# Substitutions in a minibinder against a DUF4406 domain-containing protein

## The starting design

The starting design is a 91-residue minibinder that lays its strands against a largely helical surface of a DUF4406 domain-containing protein from Oscillospiraceae. All structures, and the effect of every sequence change, are computed rather than measured.

Target sequence: MIPKPNIINREHYNSVIYLSHPYGGKQENLNEINECQKLLTIMRPENLYLNPIAMFGSLYDCTTYEQGLNMTLLLLEELADEMLVCSNDWQFSKGCCTEIKYCDNRHIPYKICTLEQIRNEYEKYRKEHDKNG

Starting binder sequence: MKYRLEMFELFPGGEHDLLEQRTVDSELDPLEVVQDFYEEVKAELGPENVELVIRYQTRDGSAQIVFTYDDGGIARAFTLMATLLTEEDLQ

Predicted starting complex, target first:
Amino acid sequence: MIPKPNIINREHYNSVIYLSHPYGGKQENLNEINECQKLLTIMRPENLYLNPIAMFGSLYDCTTYEQGLNMTLLLLEELADEMLVCSNDWQFSKGCCTEIKYCDNRHIPYKICTLEQIRNEYEKYRKEHDKNG
Amino acid sequence: MKYRLEMFELFPGGEHDLLEQRTVDSELDPLEVVQDFYEEVKAELGPENVELVIRYQTRDGSAQIVFTYDDGGIARAFTLMATLLTEEDLQ
Repeated sequence: MIPKPNIINREHYNSVIYLSHPYGGKQENLNEINECQKLLTIMRPENLYLNPIAMFGSLYDCTTYEQGLNMTLLLLEELADEMLVCSNDWQFSKGCCTEIKYCDNRHIPYKICTLEQIRNEYEKYRKEHDKNG
Repeated sequence: MKYRLEMFELFPGGEHDLLEQRTVDSELDPLEVVQDFYEEVKAELGPENVELVIRYQTRDGSAQIVFTYDDGGIARAFTLMATLLTEEDLQ
């Protein structure tokens, strides 16, 4: 009998944040959201950043667009406190548009903070920690 | 002042098509210009089928509206942009 793991409840994090970024089966999109997640986690370890592309992206070639969207929206609805739109080109993304509309309809807070803005914030963060270290 | 107006249809993965581009003269602010463009497009598509998603202005002064259109049960998405043109842009 394998013992059940201890389940850390949601209260360990200040906020659970869903990352919105286009994918379309493209490696560059996956690389971008992975970078966003990494930098945000370094800067704000008190938050949990959900990466739907890392979680479900391998299913791209074997699911319809609607199936993929349903999976990601379920993640957003059931686990996230808020959404962060993090693509430099979010305004050209049908997926980001759909997720923004969903958040508006469901009263889920969201913000826009592009990869460029996240990188700039990270450079400031790194300089502050290097200066003190 | 001159503005470049653009309308894009949005597709999965960040893919998009430019559907319309024109230049207009206006003394209004970028957000007002893009709002007027949106009202024009909404009227052409049928107001009951169109839903505004977000209205946004960038630091460079361009303004954008993202909206959806219910085309007989098929959800389509579009972005409108209004970009203030400078003398350099008009060369």

Binder F8, L10, H16 and M81 gather around target F92, while binder I54 and Y56 rest against target W90. Binder V53 and V66 meet target C97, and binder E51 forms a salt bridge with target K101. Below, residues belong to the binder unless marked as the target's. Each round modifies the reference, meaning the best design so far.

## Round 1: F8->L, E15->N and A77->V

For this binder, F8->L, E15->N and A77->V together are predicted to hinder binding severely. In the reference, F8 lies against target F92, E15 pairs with target K26, and A77 grazes target K94. The variant cannot be placed reliably on the target. Losing an aromatic contact or a salt bridge could be responsible, but the effects are inseparable. The starting design remains the reference.

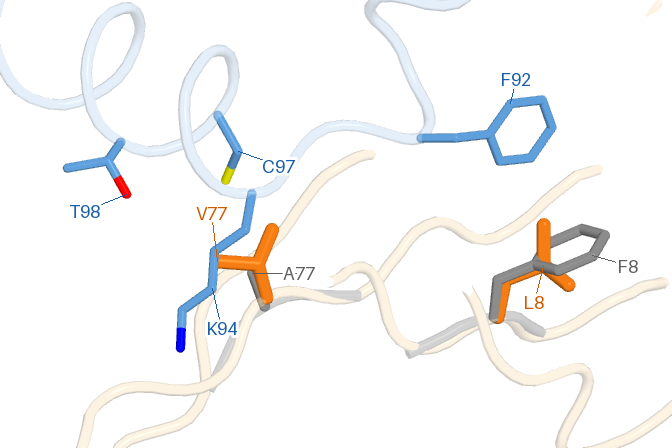
A77->V and F8->L overlaid on the reference pose, with old side chains gray, new ones orange, and target F92, K94, C97 and T98 blue. Throughout, dashed lines are the polar contacts of just the one model drawn; a bond that most other predictions lack is treated as absent in the text.

## Round 2: F8->W, G14->Q and Y56->F

In the predictions, F8->W, G14->Q and Y56->F appear to compromise binding greatly. They enlarge the ring beside target F92, add a side chain near target P22 and S93, and remove the hydroxyl from the ring touching target W90 and I112. Crowding is possible, but no dependable pose emerges to show it. None is kept.

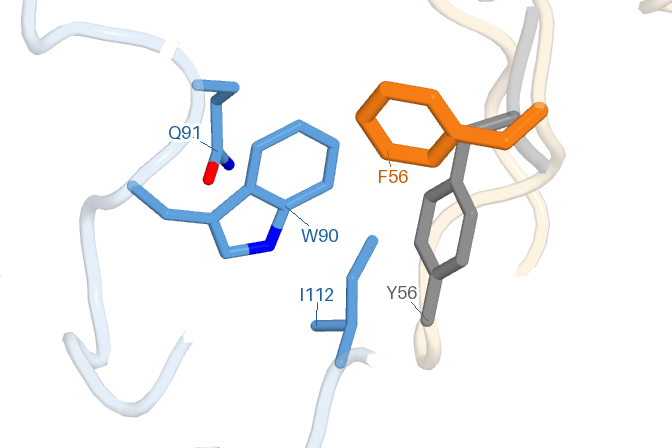
Y56->F overlaid on the reference pose beside target W90, Q91 and I112.

## Round 3: F11->L and V53->A

F11->L with V53->A is expected to make a far looser binder than the reference. F11 only skims target F92 and K94, whereas V53 sits against target C97, I100 and K101. Trimming valine to alanine plausibly removes useful hydrophobic packing, although the variant's placement is too uncertain to confirm this. Both are dropped.

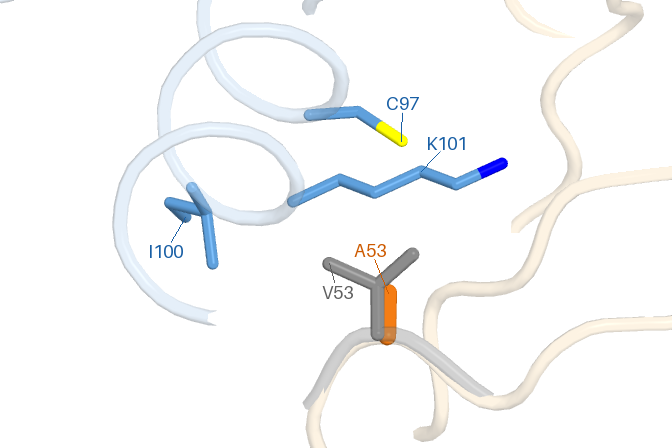
V53->A overlaid on the reference pose beside target C97, I100 and K101.

## Round 4: G14->D and A75->E

The pair G14->D and A75->E merits a look because it improves predicted binding. D14 settles against target P22, which glycine hardly reaches. Position 75 trades a backbone hydrogen bond to target K94 for a salt bridge with target K101, and P12 gains contact with target K94. Another carboxylate suits a lysine's positive charge, but either substitution could supply the gain. Both enter the reference.

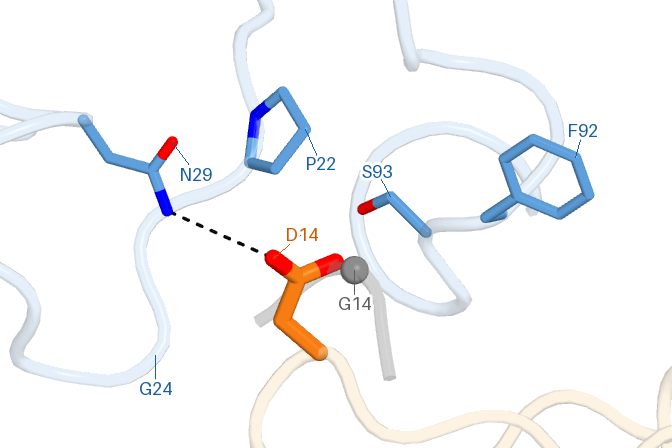
G14->D among target P22, G24, N29, F92 and S93.

## Round 5: F8->H and V66->A

The computed effect of F8->H with V66->A is strongly affinity-reducing. Histidine puts a more polar ring where F8 meets target F92, and alanine shortens the side chain covering target C97. The variant has no reliable bound arrangement. Every F8 replacement so far accompanies a large loss, which suggests that phenylalanine matters, though none is made alone. The reference stands.

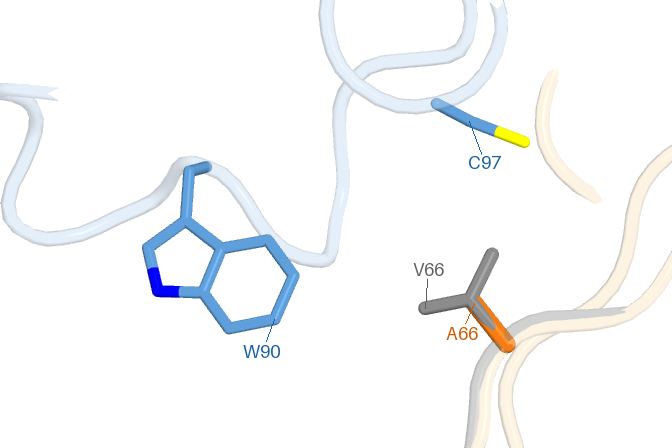
V66->A overlaid on the reference pose beside target W90 and C97.

## Round 6: R59->P

R59->P, in a binder loop, favors binding in the prediction. Arginine and proline both merely brush target Q117, so the local contacts do not explain the gain. Elsewhere, T79 now leans on target Q91. Proline restricts backbone motion and may steady the neighboring strands. It is carried forward.

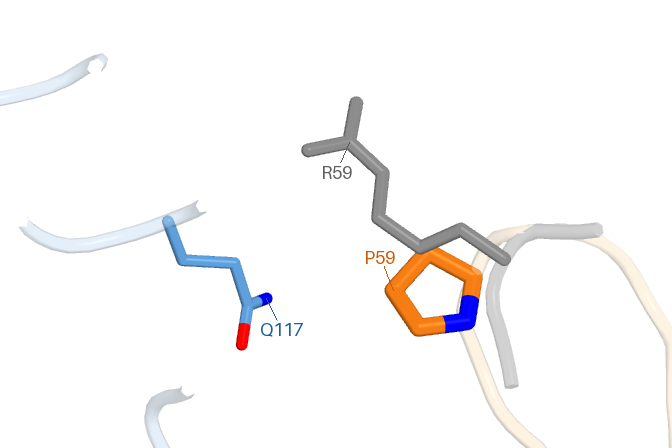
R59->P beside target Q117.

## Round 7: I54->L and M81->K

For this binder, I54->L and M81->K greatly hinder modelled binding. I54 touches target W90 and Y110, but the differently branched leucine retains only the tryptophan. M81 lies against target F92, whereas lysine finds no lasting partner. Thinner hydrophobic cover on these aromatic residues probably accounts for the loss, with each substitution's share unknown. Neither is retained.

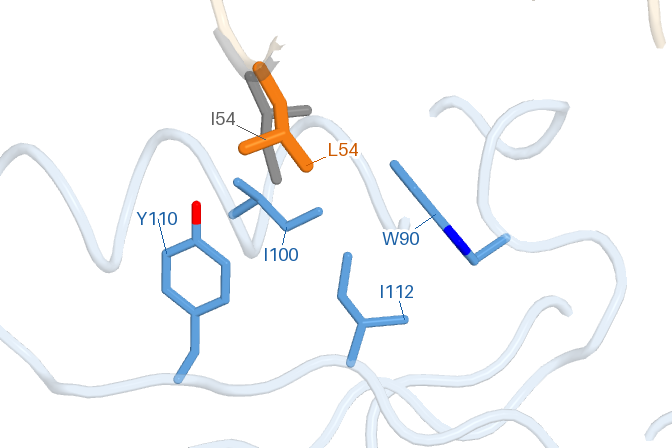
I54->L with target W90, I100, Y110 and I112.

## Round 8: A77->Y

A77->Y appears to boost predicted binding. Alanine reaches only target K94, while tyrosine extends across target K94, C97 and T98 and hydrogen-bonds to the threonine. Nearby, L10 gains contact with target C97 as V53 loses it, and I54 reaches target I100. The large ring seems to fill space along the helix that alanine leaves open. Y77 joins the reference.

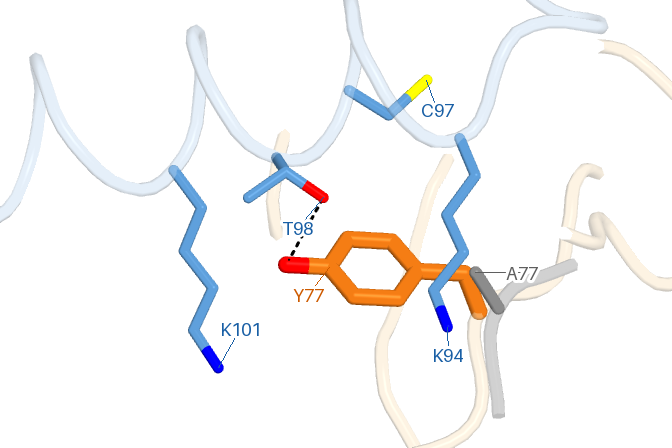
A77->Y with target K94, C97, T98 and K101.

## Round 9: E15->D and E75->R

E15->D with E75->R is expected to give a looser binder than the reference. Position 15 stays at the fringe of target F92. Arginine at 75 still touches target K101, but replaces a salt bridge with adjacent positive charges, making repulsion a likely cause. D14 also gives up target P22, Y23 and S93 for a salt bridge with target K26. Both substitutions are discarded.

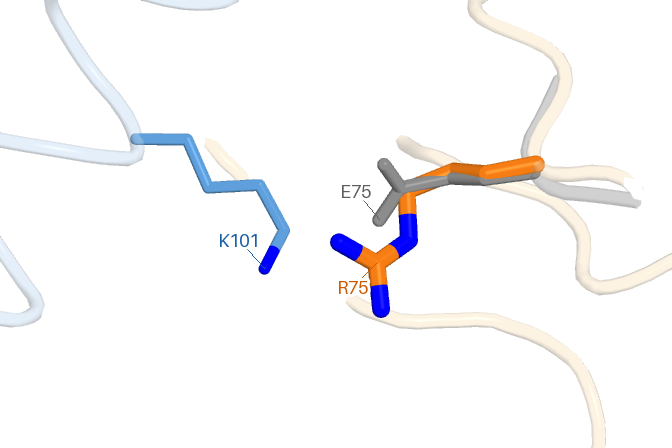
E75->R beside target K101.

## Round 10: P12->I, E51->D and P59->H

The set P12->I, E51->D and P59->H is of interest because it hardly moves predicted binding. I12 keeps proline's contact with target Y65, and position 59 remains marginal to target Q117. The shorter D51 loses the salt bridge to target K101. Meanwhile, E15 pairs with target K26 and D14 hydrogen-bonds to the backbone of target K94 and G95, possibly compensating. The reference is unchanged.

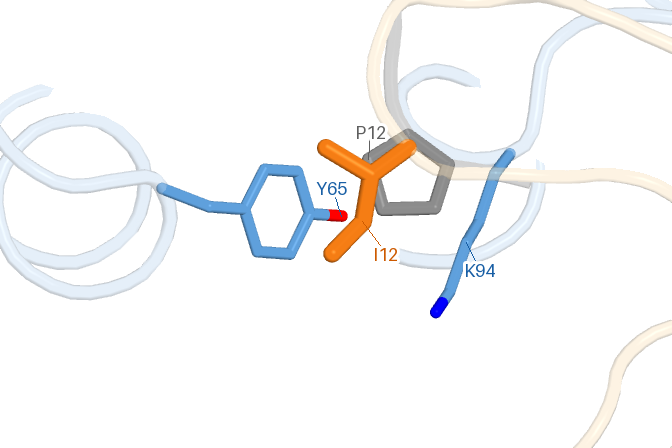
P12->I beside target Y65 and K94.

## Round 11: P12->I, H16->L and Y56->L

Together, P12->I, H16->L and Y56->L are computed to be affinity-reducing. Positions 12 and 16 still meet target Y65 and F92, respectively. L56 keeps target W90 but misses target I112, and I54 loses target I100. Since P12->I is tolerated in round 10, suspicion falls on the leucines, with the lost contacts pointing toward position 56. None is adopted.

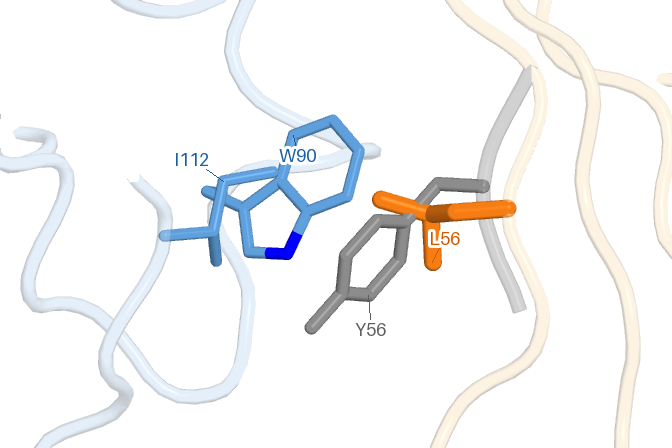
Y56->L beside target W90 and I112.

## Round 12: D14->A

D14->A, within the binding region, has a neutral influence on modelled binding. Aspartate contacts target P22 and hydrogen-bonds to target S93 and the backbone of target Y23, whereas alanine only skims the area. Those bonds may do little more than repay the cost of taking a carboxylate out of water. By inference, A75->E is the likelier source of the gain in round 4. The reference keeps D14.

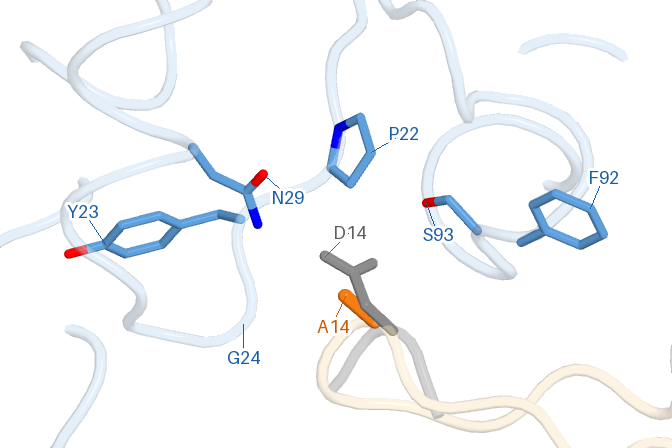
D14->A among target P22, Y23, G24, N29, F92 and S93.

## Round 13: F11->L, T58->N and Q64->V

For this binder, F11->L, T58->N and Q64->V are predicted to help binding. N58 hydrogen-bonds to target W90, where threonine has no stable contact. V64 gives up glutamine's hydrogen bond to target Q91 but fits against both that residue and target W90, offering the ring a nonpolar neighbor. D14 adds bonds to the backbone of target K94 and G95.

Position 11 remains peripheral to target K94, and its tolerance of leucine here implicates V53->A in round 3. All three substitutions are carried forward, with their individual contributions unresolved.

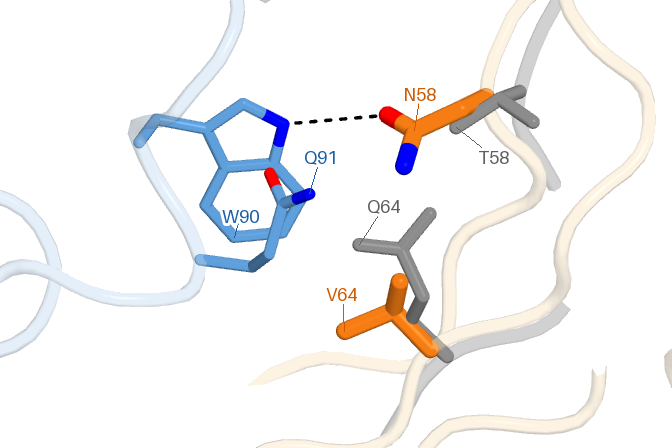
Q64->V and T58->N beside target W90 and Q91.

## Round 14: L11->E and V64->T

As modelled, L11->E with V64->T appears to be neutral. E11, like leucine, scarcely reaches target K94 and forms no salt bridge. T64 keeps target Q91 but loses target W90, and the N58 hydrogen bond moves from that tryptophan to target Q91. This patch seems to accept alternative arrangements. L11 and V64 stay in the reference.

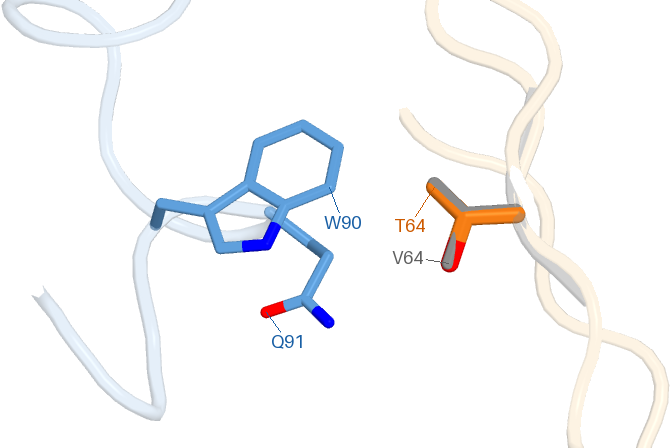
V64->T beside target W90 and Q91.

## Round 15: V53->E

V53->E is expected to loosen binding relative to the reference. Valine contacts target I100 and K101, while glutamate forms a salt bridge with the lysine and abandons the isoleucine. E51 loses its own bridge, so the change apparently swaps one ion pair for another at the cost of hydrophobic packing. I54 also exchanges target Y110 for target C97, and D14 loses target P22. V53 is retained.

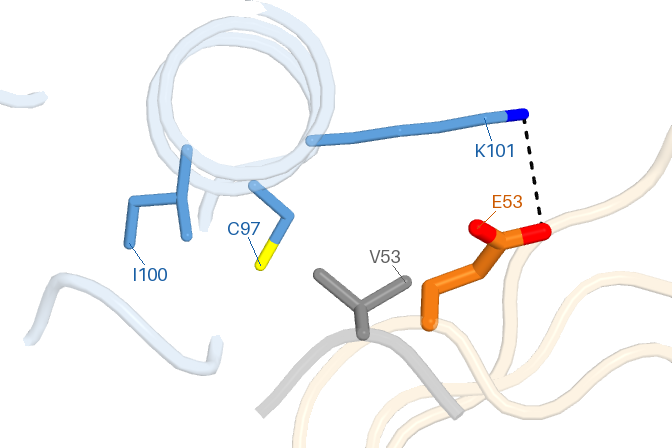
V53->E with target C97, I100 and K101.

## Round 16: G13->Y

G13->Y deserves a look because it leaves computed binding about the same. Glycine in this loop makes only glancing contact with target G24, Y60 and Y65. Tyrosine lies against both target tyrosines and hydrogen-bonds to the backbone of target Y65. The added contacts do not explain the flat result, though losing glycine's backbone freedom might offset them. The substitution is not kept.

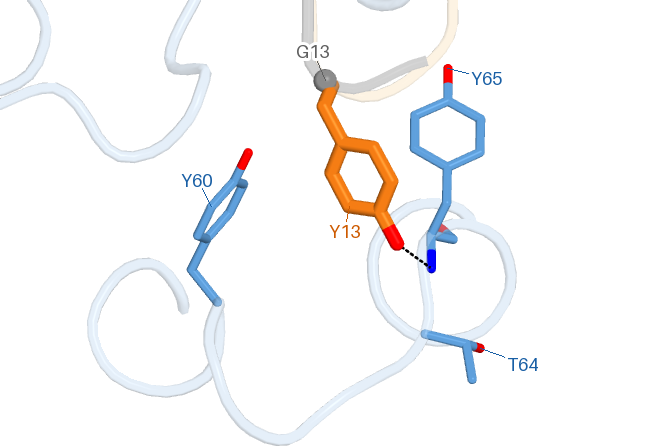
G13->Y with target Y60, T64 and Y65.

## Round 17: Y56->F

Y56->F is predicted to be affinity-neutral. Phenylalanine preserves tyrosine's contacts with target W90 and I112, and P59 gains contact with target T114. The hydroxyl therefore seems dispensable, and the large loss in round 2 more likely stems from F8->W, G14->Q or both. The reference keeps Y56.

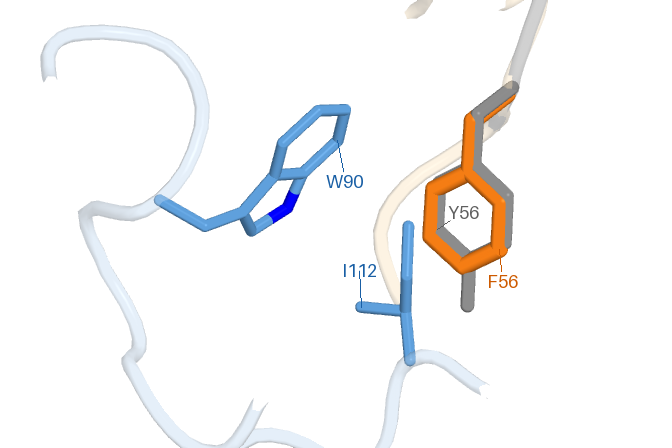
Y56->F beside target W90 and I112.

## The resulting design

The best design overall comes from round 13 and is predicted to bind far better than the start. It carries F11->L, G14->D, T58->N, R59->P, Q64->V, A75->E and A77->Y.

Final binder sequence: MKYRLEMFELLPGDEHDLLEQRTVDSELDPLEVVQDFYEEVKAELGPENVELVIRYQNPDGSAVIVFTYDDGGIERYFTLMATLLTEEDLQ

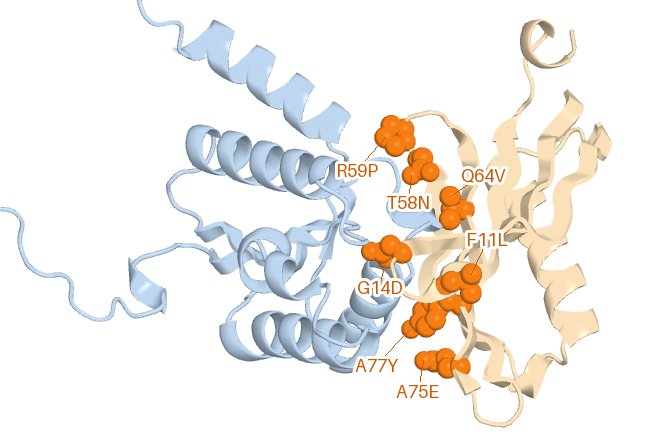
The final complex, with the target pale blue, the binder pale orange, and side chains that differ from the start as orange spheres.

## What the target wants from a binder

The predictions favor broad hydrophobic cover over target W90, F92, C97 and I100. That means phenylalanine at binder position 8, nonpolar side chains such as L10, V53, I54, V66 and M81, and tyrosine or phenylalanine at 56. Support is most direct for V53, while the case for most of the others rests on contacts or combined substitutions.

Tyrosine at 77, reaching along the target helix, and proline in the loop at 59 each improve predicted binding alone. The predictions also favor glutamate at 75 opposite target K101, and N58 with V64 beside target W90 and Q91, although these arrive in combinations. Positions 11 to 14 appear more permissive, and extra contacts there need not help.

The changes to avoid, on this computed evidence, are replacing F8, shrinking or charging the hydrophobic core, and placing a positive charge beside target K101.